# Nanobody designs against a bacterial DUF2203 family protein

An arginine projects from a helix of this bacterial DUF2203 family protein, beside a patch of phenylalanines and isoleucines edged by a strand and a loop. A 114-residue nanobody is modelled against that site. Structures and binding outcomes here are all inferred by computation, and none is measured.

Target sequence, possibly a single domain: MADQTTSDVKTFSVEQAQRALVYVRPILEELRSLFREFTDLREALADRSLIGNKRGEKIDRLEVVKDEIIRCSDEIERLGAQVKSFEEGLIDFPYRRPSGAIVLLCFKLGEEAITHWHEAEAGFGGRRPLNTLD

Starting nanobody: QVQLVESGGGLVQAGGSLRLSCAASGSDATPDKMGWYRQAPGKQRELVAAITLDGTIKYADSVKGRFTLSRDNAKNTVYLQMNSLKPEDTAVYYCNVELVREYWGQGTQVTVSS

A model of the two together, with the target as the first chain:
């Protein structure tokens, strides 16, 4: 029985991901800030006493913030990286092992570089030190 | 970016039950909308059930009283309990989540045999 082929996804070497991170980090910081504003605006708009021009201004700002989140997210996606948490600033870079399997190089805002990886299903909580990766 | 993990589909006899689940992985806030759509062969995708941020639930008329949508906010997971299944419920069921943008699952097949 023929095996299924691996996913046709863009992948990074470790070195490529480290270089891409220089470009991506400020975008990820902007995404985190925008997402915090998005949630703040949603919370404010849930207050039924907010009416009139003040309500309209927040609705307008919410639309702008959503558009900017999409623009920034799309820019990262075009590079082949995957934002996993806006609020925590968590991003993964697909990596192809010699076996052909896809795993994820993992970075979180606050870290100095990519130093961990995880299986596609394991997520941030299951990440392992980069020196364990073949 | 939100990723959706769907489960619970399969083959069941008429009158039986299935429970679908969809977890919105990577969602940092409760989505504005979560729910299920379905598409039978040769038909357009139609709403089955959806829950909004305020907890309001909408059902398609064809499933009212038989299907129950529920949400676990801690896990950003929505469940569709499907009881009294009919052959007409046969379709691919798609999880749908709206937060900043709209997200769709890959779909899970539900087949109801007579």
């Amino acid at each position: 029985m023929a095996d299924q082929t691996t996913s046709d996804v863009k992948t990074f070497s470790v070195e490529q991901a480290q270089r891409a991170l220089v470009y991506v980090r400020p975008i990820l910081e902007e995404l985190r800030s925008l997402f915090r504003e998005f949630t703040d605006l949603r919370e404010a708009l849930a207050d039924r006493s907010l009416i009139g021009n003040k309500r309209g201004e927040k609705i307008d700002r919410l639309e702008v913030v959503k558009d900017e989140i999409i623009r920034c997210s799309d820019e990262i996606e075009r590079l082949g990286a995957q934002v996993k948490s806006f609020e925590e600033g968590l991003i993964d870079f697909p990596y192809r092992r010699p076996s052909g399997a896809i795993v994820l190089l993992c970075f979180k805002l606050g870290e100095e570089a990519i130093t961990h990886w995880h299986e596609a299903e394991a997520g941030f909580g299951g990440r392992r030190p980069l020196n364990t990766l073949d | 970016q939100v990723q959706l993990v769907e489960s619970g589909g399969g083959l069941v006899q008429a009158g039986g039950s299935l429970r679908l689940s969809c977890a919105a992985s990577g969602s940092d806030a409760t989505p504005d909308k979560m729910g299920w759509y379905r598409q039978a062969p040769g038909k357009q995708r139609e709403l089955v059930a959806a829950i909004t941020l305020d907890g309001t639930i909408k059902y398609a008329d064809s499933v009212k009283g038989r299907f129950t949508l529920s949400r676990d906010n801690a896990k950003n997971t929505v469940y569709l309990q499907m009881n009294s299944l009919k052959p007409e419920d046969t379709a691919v069921y798609y999880c749908n989540v709206e937060l900043v943008r709209e997200y769709w699952g890959q779909g899970t097949q539900v087949t109801v045999s007579s």

Numbering runs sequentially along each chain, with no antibody scheme. At the start, binder D32 in CDR1 forms a salt bridge with that arginine, target R42, while binder L99, V100 and R101 in CDR3 lie across the helices. Each design applies its swaps to the template, meaning the best design so far.

Design 1. Against the target, the L53A+L99A form is predicted to perform worse than the template. Binder L53 in CDR2 rests against target R42, and binder L99 against target F35 and F38. The alanines only graze the target, the pose shifts, and binder D28 loses its hydrogen bonds to target S85 and F86. Lost nonpolar contact is a plausible cause, though the cost cannot be divided between the swaps.

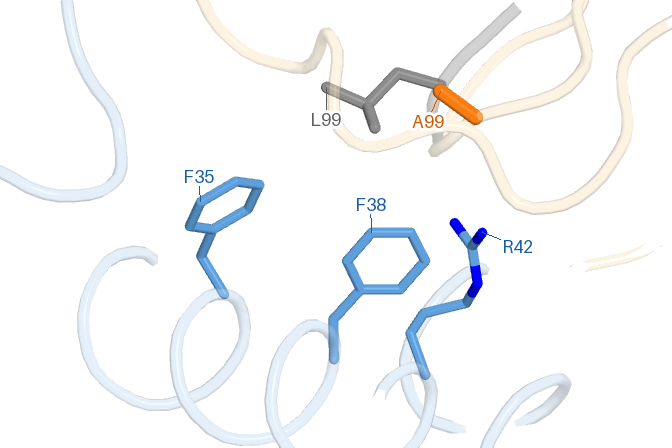
L99A is shown near target F35, F38 and R42, with the old side chain gray, the new one orange and target residues blue. Here and below, any dashes link polar atoms that lie close in one sampled model; some don't hold up in repeat predictions, and the text doesn't count them.

Design 2. Given L53F+V100I, the model expects essentially unaltered binding. Binder F53 keeps the contact with target R42 and adds L45. Binder I100 holds target F38, I69 and I70, and reaches F35 and F86 while giving up K66. The pose shifts, bringing new salt bridges from binder D32 to target K66 and binder D54 to target R55, but again breaking D28's bonds to S85 and F86. Gains and losses seem to cancel, and the template stays.

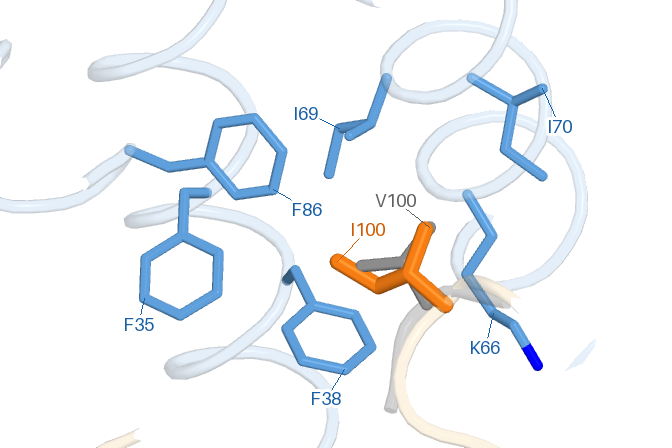
V100I is shown with target F35, F38, K66, I69, I70 and F86.

Design 3. The D28S+L53R variant is predicted to bind tighter than the template. Binder D28 in CDR1 hydrogen bonds to the target's S85–E87 stretch, but holds its negative charge close to E87. Serine gives up most of those contacts and bonds to E87 through its backbone. Binder R53 still lies against target R42, despite their shared charge, and binder V100 gains target F35. Relief of the repulsion between acids may explain the gain, but neither swap is tested alone. Both are carried forward.

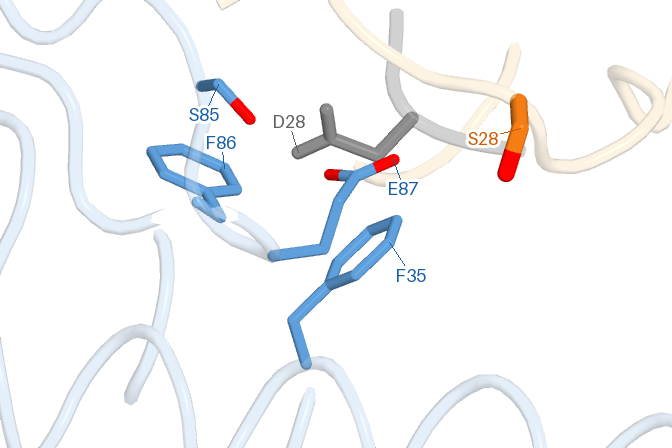
D28S is shown with target F35, S85, F86 and E87.

Design 4. The binder bearing G26D+R53Y is expected to engage the target far less tightly than the template does. Binder G26 in CDR1 only brushes the target, whereas D26 forms a salt bridge with target K84. Binder Y53 keeps the R42 contact without the like charge. Both changes look helpful, yet binder S28 loses its backbone bond to target E87. Glycine may permit a loop shape that aspartate disfavors, although the contacts do not explain so large a loss.

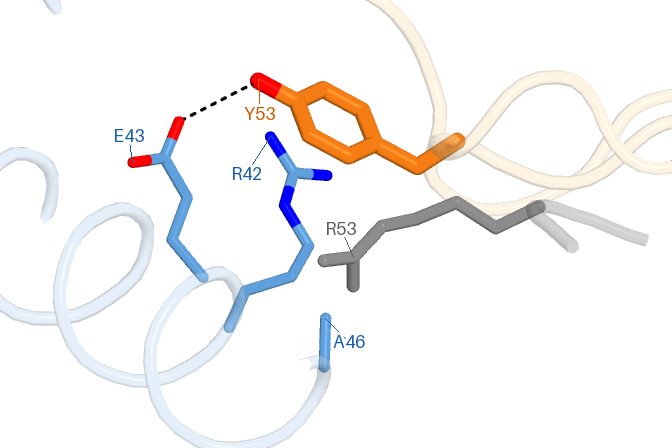
R53Y is shown with target R42, E43 and A46.

Design 5. I'd call S27N+A29V a predicted winner for binding the target. Binder S27 hydrogen bonds to target E87, while the longer asparagine bonds to the backbone of F86 and E87 and leans on F35. Binder V29 keeps alanine's F35 contact and extends to target T39. Nearby, binder G26 gains a backbone bond to target S85, and framework Q1 and Q3 settle against target V83 and K84. The pair appears to seat CDR1 more closely, and this design becomes the template.

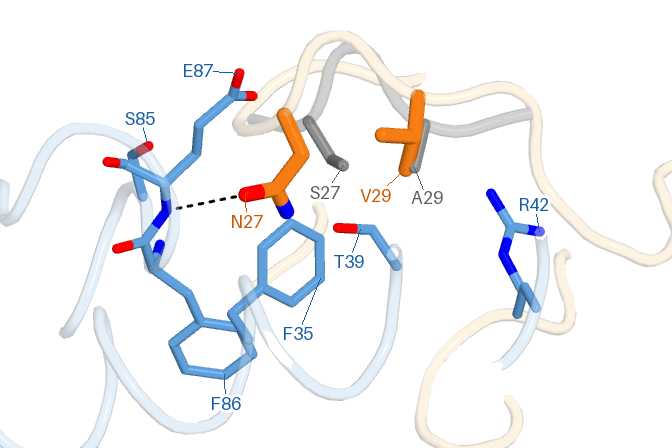
S27N and A29V are shown with target F35, T39, R42, S85, F86 and E87.

Design 6. The computed outcome of G26Q+N27Y is a large loss of binding. Binder Q26 lacks glycine's backbone bond to target S85 and merely skims K84. Binder Y27 lies against target F35 and F86 but drops asparagine's bonds to the loop backbone. Binder Q1 and Q3 also lose contacts with the target strand. Aromatic contact apparently cannot make up for this polar network.

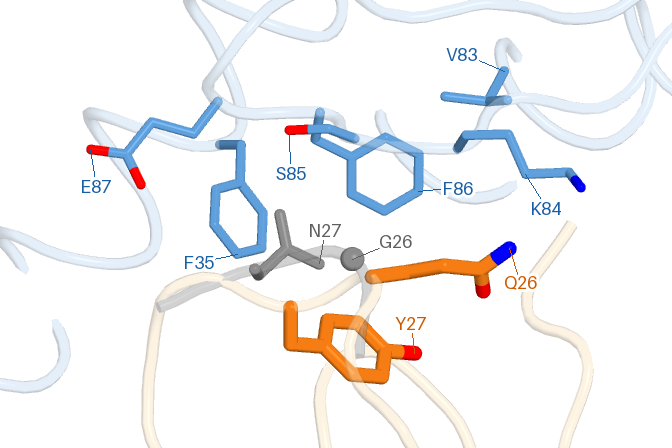
G26Q and N27Y are shown with target F35 and the stretch from V83 to E87.

Design 7. The D32L+R101L form is predicted to perform far worse than the template. In the template, binder D32 pairs with target R42, while binder R101 pairs with target D74 and lies along I70. Leucine can form neither salt bridge, and the model cannot place this binder reliably. The charge pairs probably help fix its orientation, but their separate worth is unknown.

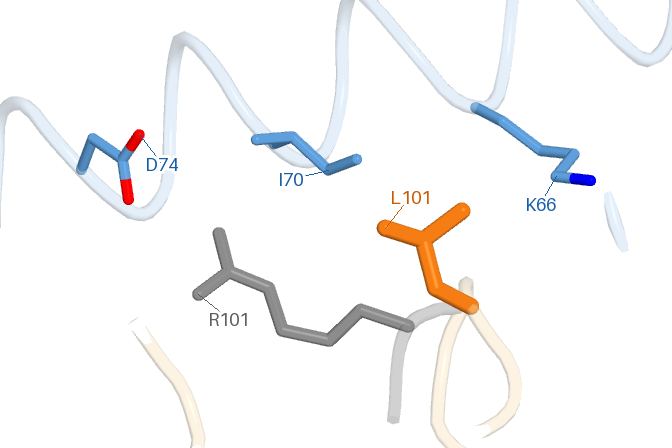
R101L is shown with target K66, I70 and D74.

Design 8. With S28A+D32Q, the model expects greatly diminished binding. Binder S28 bonds to target E87 in the template, and alanine has no hydroxyl to offer. Glutamine at binder position 32 is polar but uncharged, so the R42 salt bridge goes too. The nanobody adopts a different pose, with A28 just brushing target V83 and K84, and Q32 just brushing F35, F38 and R42. Polarity alone may be insufficient at 32, though the accompanying swap clouds that reading.

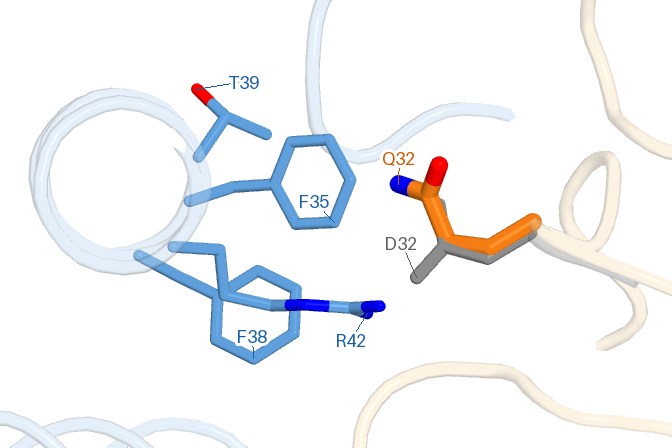
D32Q is shown with target F35, F38, T39 and R42, with the old binder laid onto the new pose.

Design 9. Compared with the template, the N27I+S28Y variant is predicted to bind much more weakly. Binder I27 cannot hydrogen bond through its side chain and finds no lasting contact, even with target F35. Binder Y28 rests on target S85 in place of bonding to E87. Binder Q1 trades its V83 and F86 packing for a backbone bond to V83, and Q3 loses its bond to K84. This edge of the target seems to suit compact polar side chains better than greasy bulk.

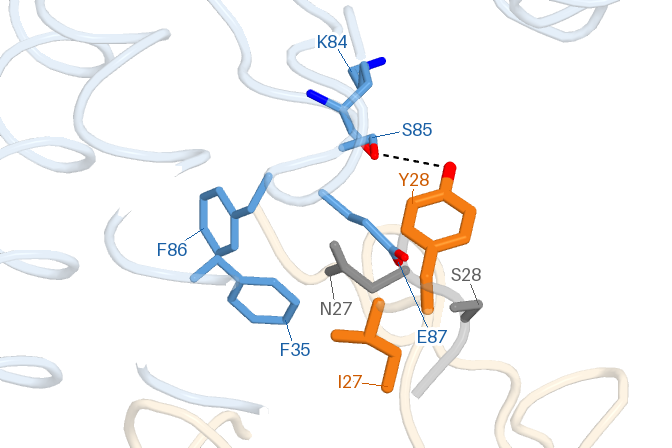
N27I and S28Y are shown with target F35, K84, S85, F86 and E87.

Design 10. The binder bearing P31S+L99D is expected to hold the target far less tightly than the template does, and no dependable pose emerges. Binder P31 hardly meets target R42, though its ring may stiffen CDR1. Aspartate at binder position 99 puts a charge where leucine covers target F35 and F38. Burying an acid against aromatic rings is the likelier problem, but a looser loop could contribute.

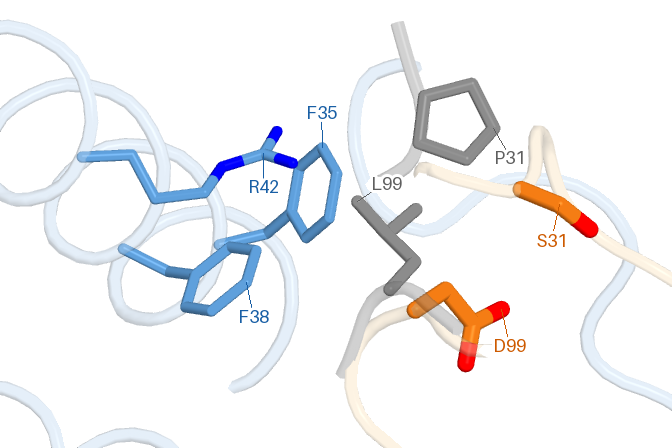
P31S and L99D are shown with target F35, F38 and R42.

Design 11. I'd call N27S+L99F a predicted loser, by a wide margin. Binder F99 meets the same target F35 and F38 as leucine, so its extra size reaches no new partner. Returning binder position 27 to serine leaves a hydrogen bond to target E87 but gives up F35 and the loop backbone. Binder Q1 and Q3 change as in design 9. The contacts point toward the missing asparagine, without excluding a poor fit for phenylalanine.

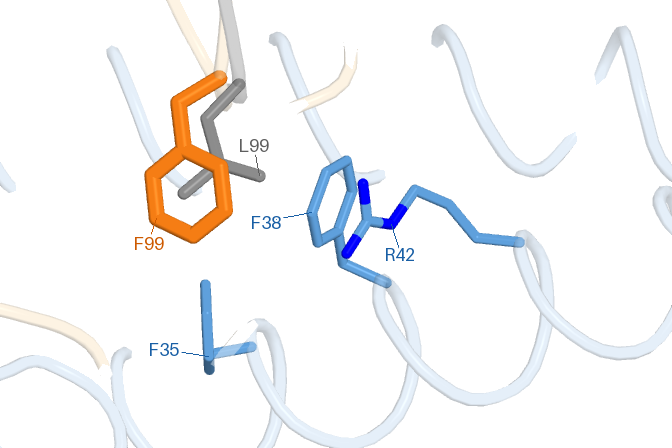
L99F is shown with target F35, F38 and R42.

Design 12. The modelled outcome of N27L+Y103R is a loss of binding. Leucine resembles asparagine in shape but lacks its amide, and binder L27 makes no persistent contact. Binder Y103 in CDR3 only grazes target F86, and arginine there finds no stable partner. The Q1 and Q3 changes recur, which suggests that N27's backbone bonds help position the neighboring framework.

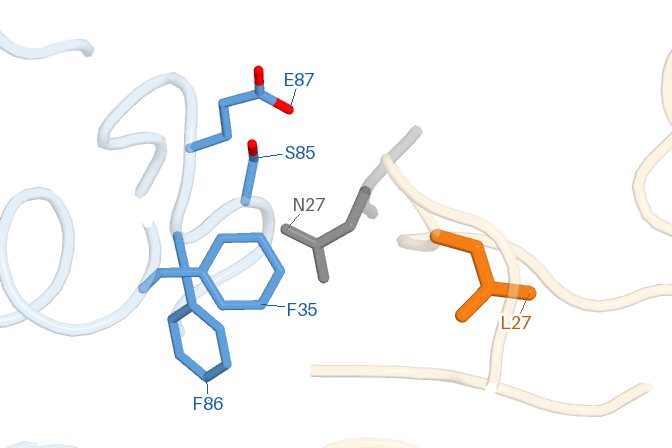
N27L is shown with target F35, S85, F86 and E87.

Design 13. Against the target, the G26R+R53E form is predicted to perform far worse than the template. Binder R26 trades glycine's S85 bond for a salt bridge to target E88. Binder E53 pairs with target R42, but gives up the salt bridge that R53 makes with target E43 in the current template. Binder Q1 and Q3 lose strand contacts as well. New salt bridges need not help, and here they may cost the close fit that glycine allows.

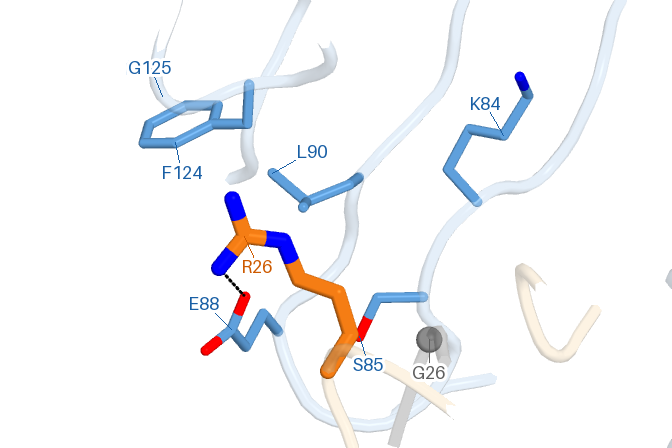
G26R is shown with target K84, S85, E88, L90, F124 and G125.

Design 14. Given R101E+Y103W, the model expects sharply diminished binding and cannot settle on a pose. Binder E101 puts an acid where arginine pairs with target D74, presumably turning attraction into repulsion. Tryptophan enlarges binder position 103, which has only slight contact with target F86. The charge reversal is the more obvious explanation and agrees with design 7, but it is not isolated.

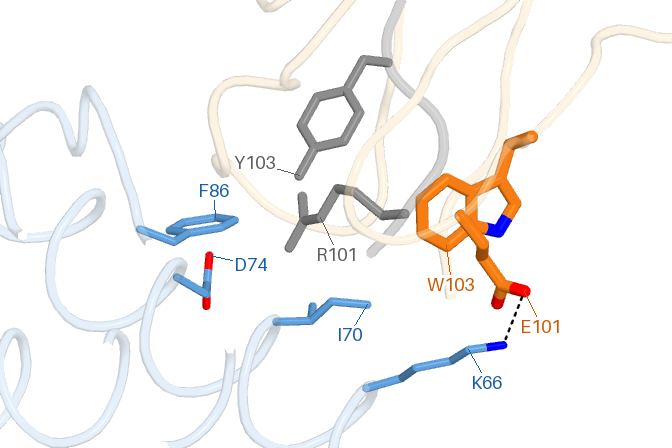
R101E and Y103W are shown with target K66, I70, D74 and F86.

Design 15. The D32K+R53L variant is predicted to bind far more weakly than the template. Binder K32 replaces the acidic partner of target R42 with a like charge and scarcely reaches it. Binder L53 loses the salt bridge to target E43 and also only skims R42, while binder Q1 leaves target F86. The pair seems to undo the hold on this helix.

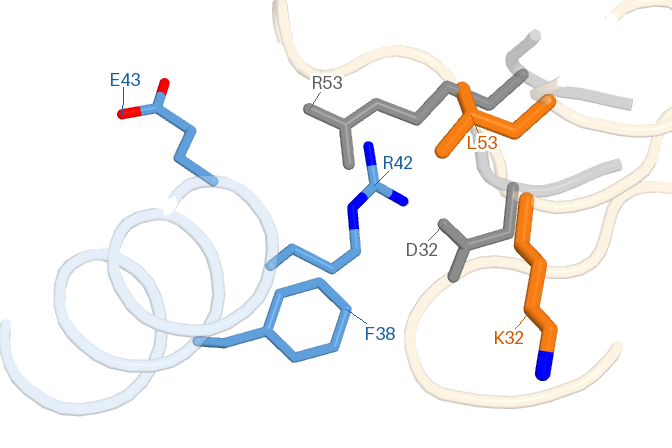
D32K and R53L are shown with target F38, R42 and E43.

The best overall is design 5, carrying S27N+D28S+A29V+L53R. It is predicted to bind far better than the starting nanobody, with moderate confidence in the modelled interface.

Final nanobody: QVQLVESGGGLVQAGGSLRLSCAASGNSVTPDKMGWYRQAPGKQRELVAAITRDGTIKYADSVKGRFTLSRDNAKNTVYLQMNSLKPEDTAVYYCNVELVREYWGQGTQVTVSS

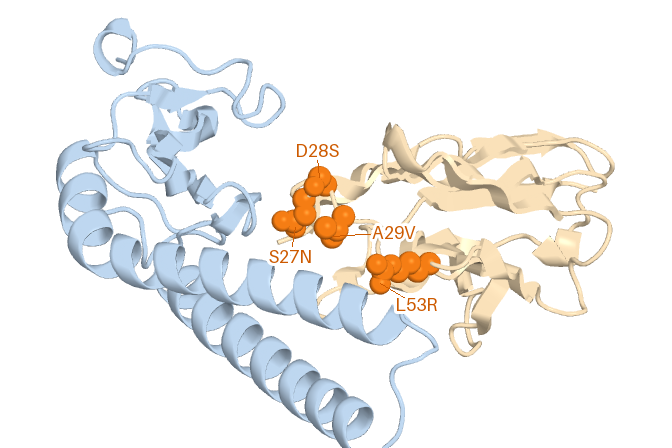
The whole final complex is shown with the target pale blue, the binder pale orange and side chains that differ from the start as orange spheres.

The predictions favor a nonpolar center held between charge pairs, though every swap is tested in company, so each preference is an inference. Binder L99 and V100 cover target F35 and F38, with V100 extending to K66, I69 and I70, and V29 bridging F35 and T39. Medium aliphatic side chains suit this patch, and isoleucine appears tolerated at 100. Around it, the model favors binder D32 against target R42, R101 against D74, and R53 against E43.

Along the target's V83–E87 edge, the predictions favor glycine at binder position 26, asparagine at 27 for the loop backbone, and a small neutral hydroxyl at 28, supported by framework Q1 and Q3. They argue against replacing G26, placing hydrophobic bulk at 27 or 28, shrinking or charging 99, and removing or reversing the charges at 32 and 101.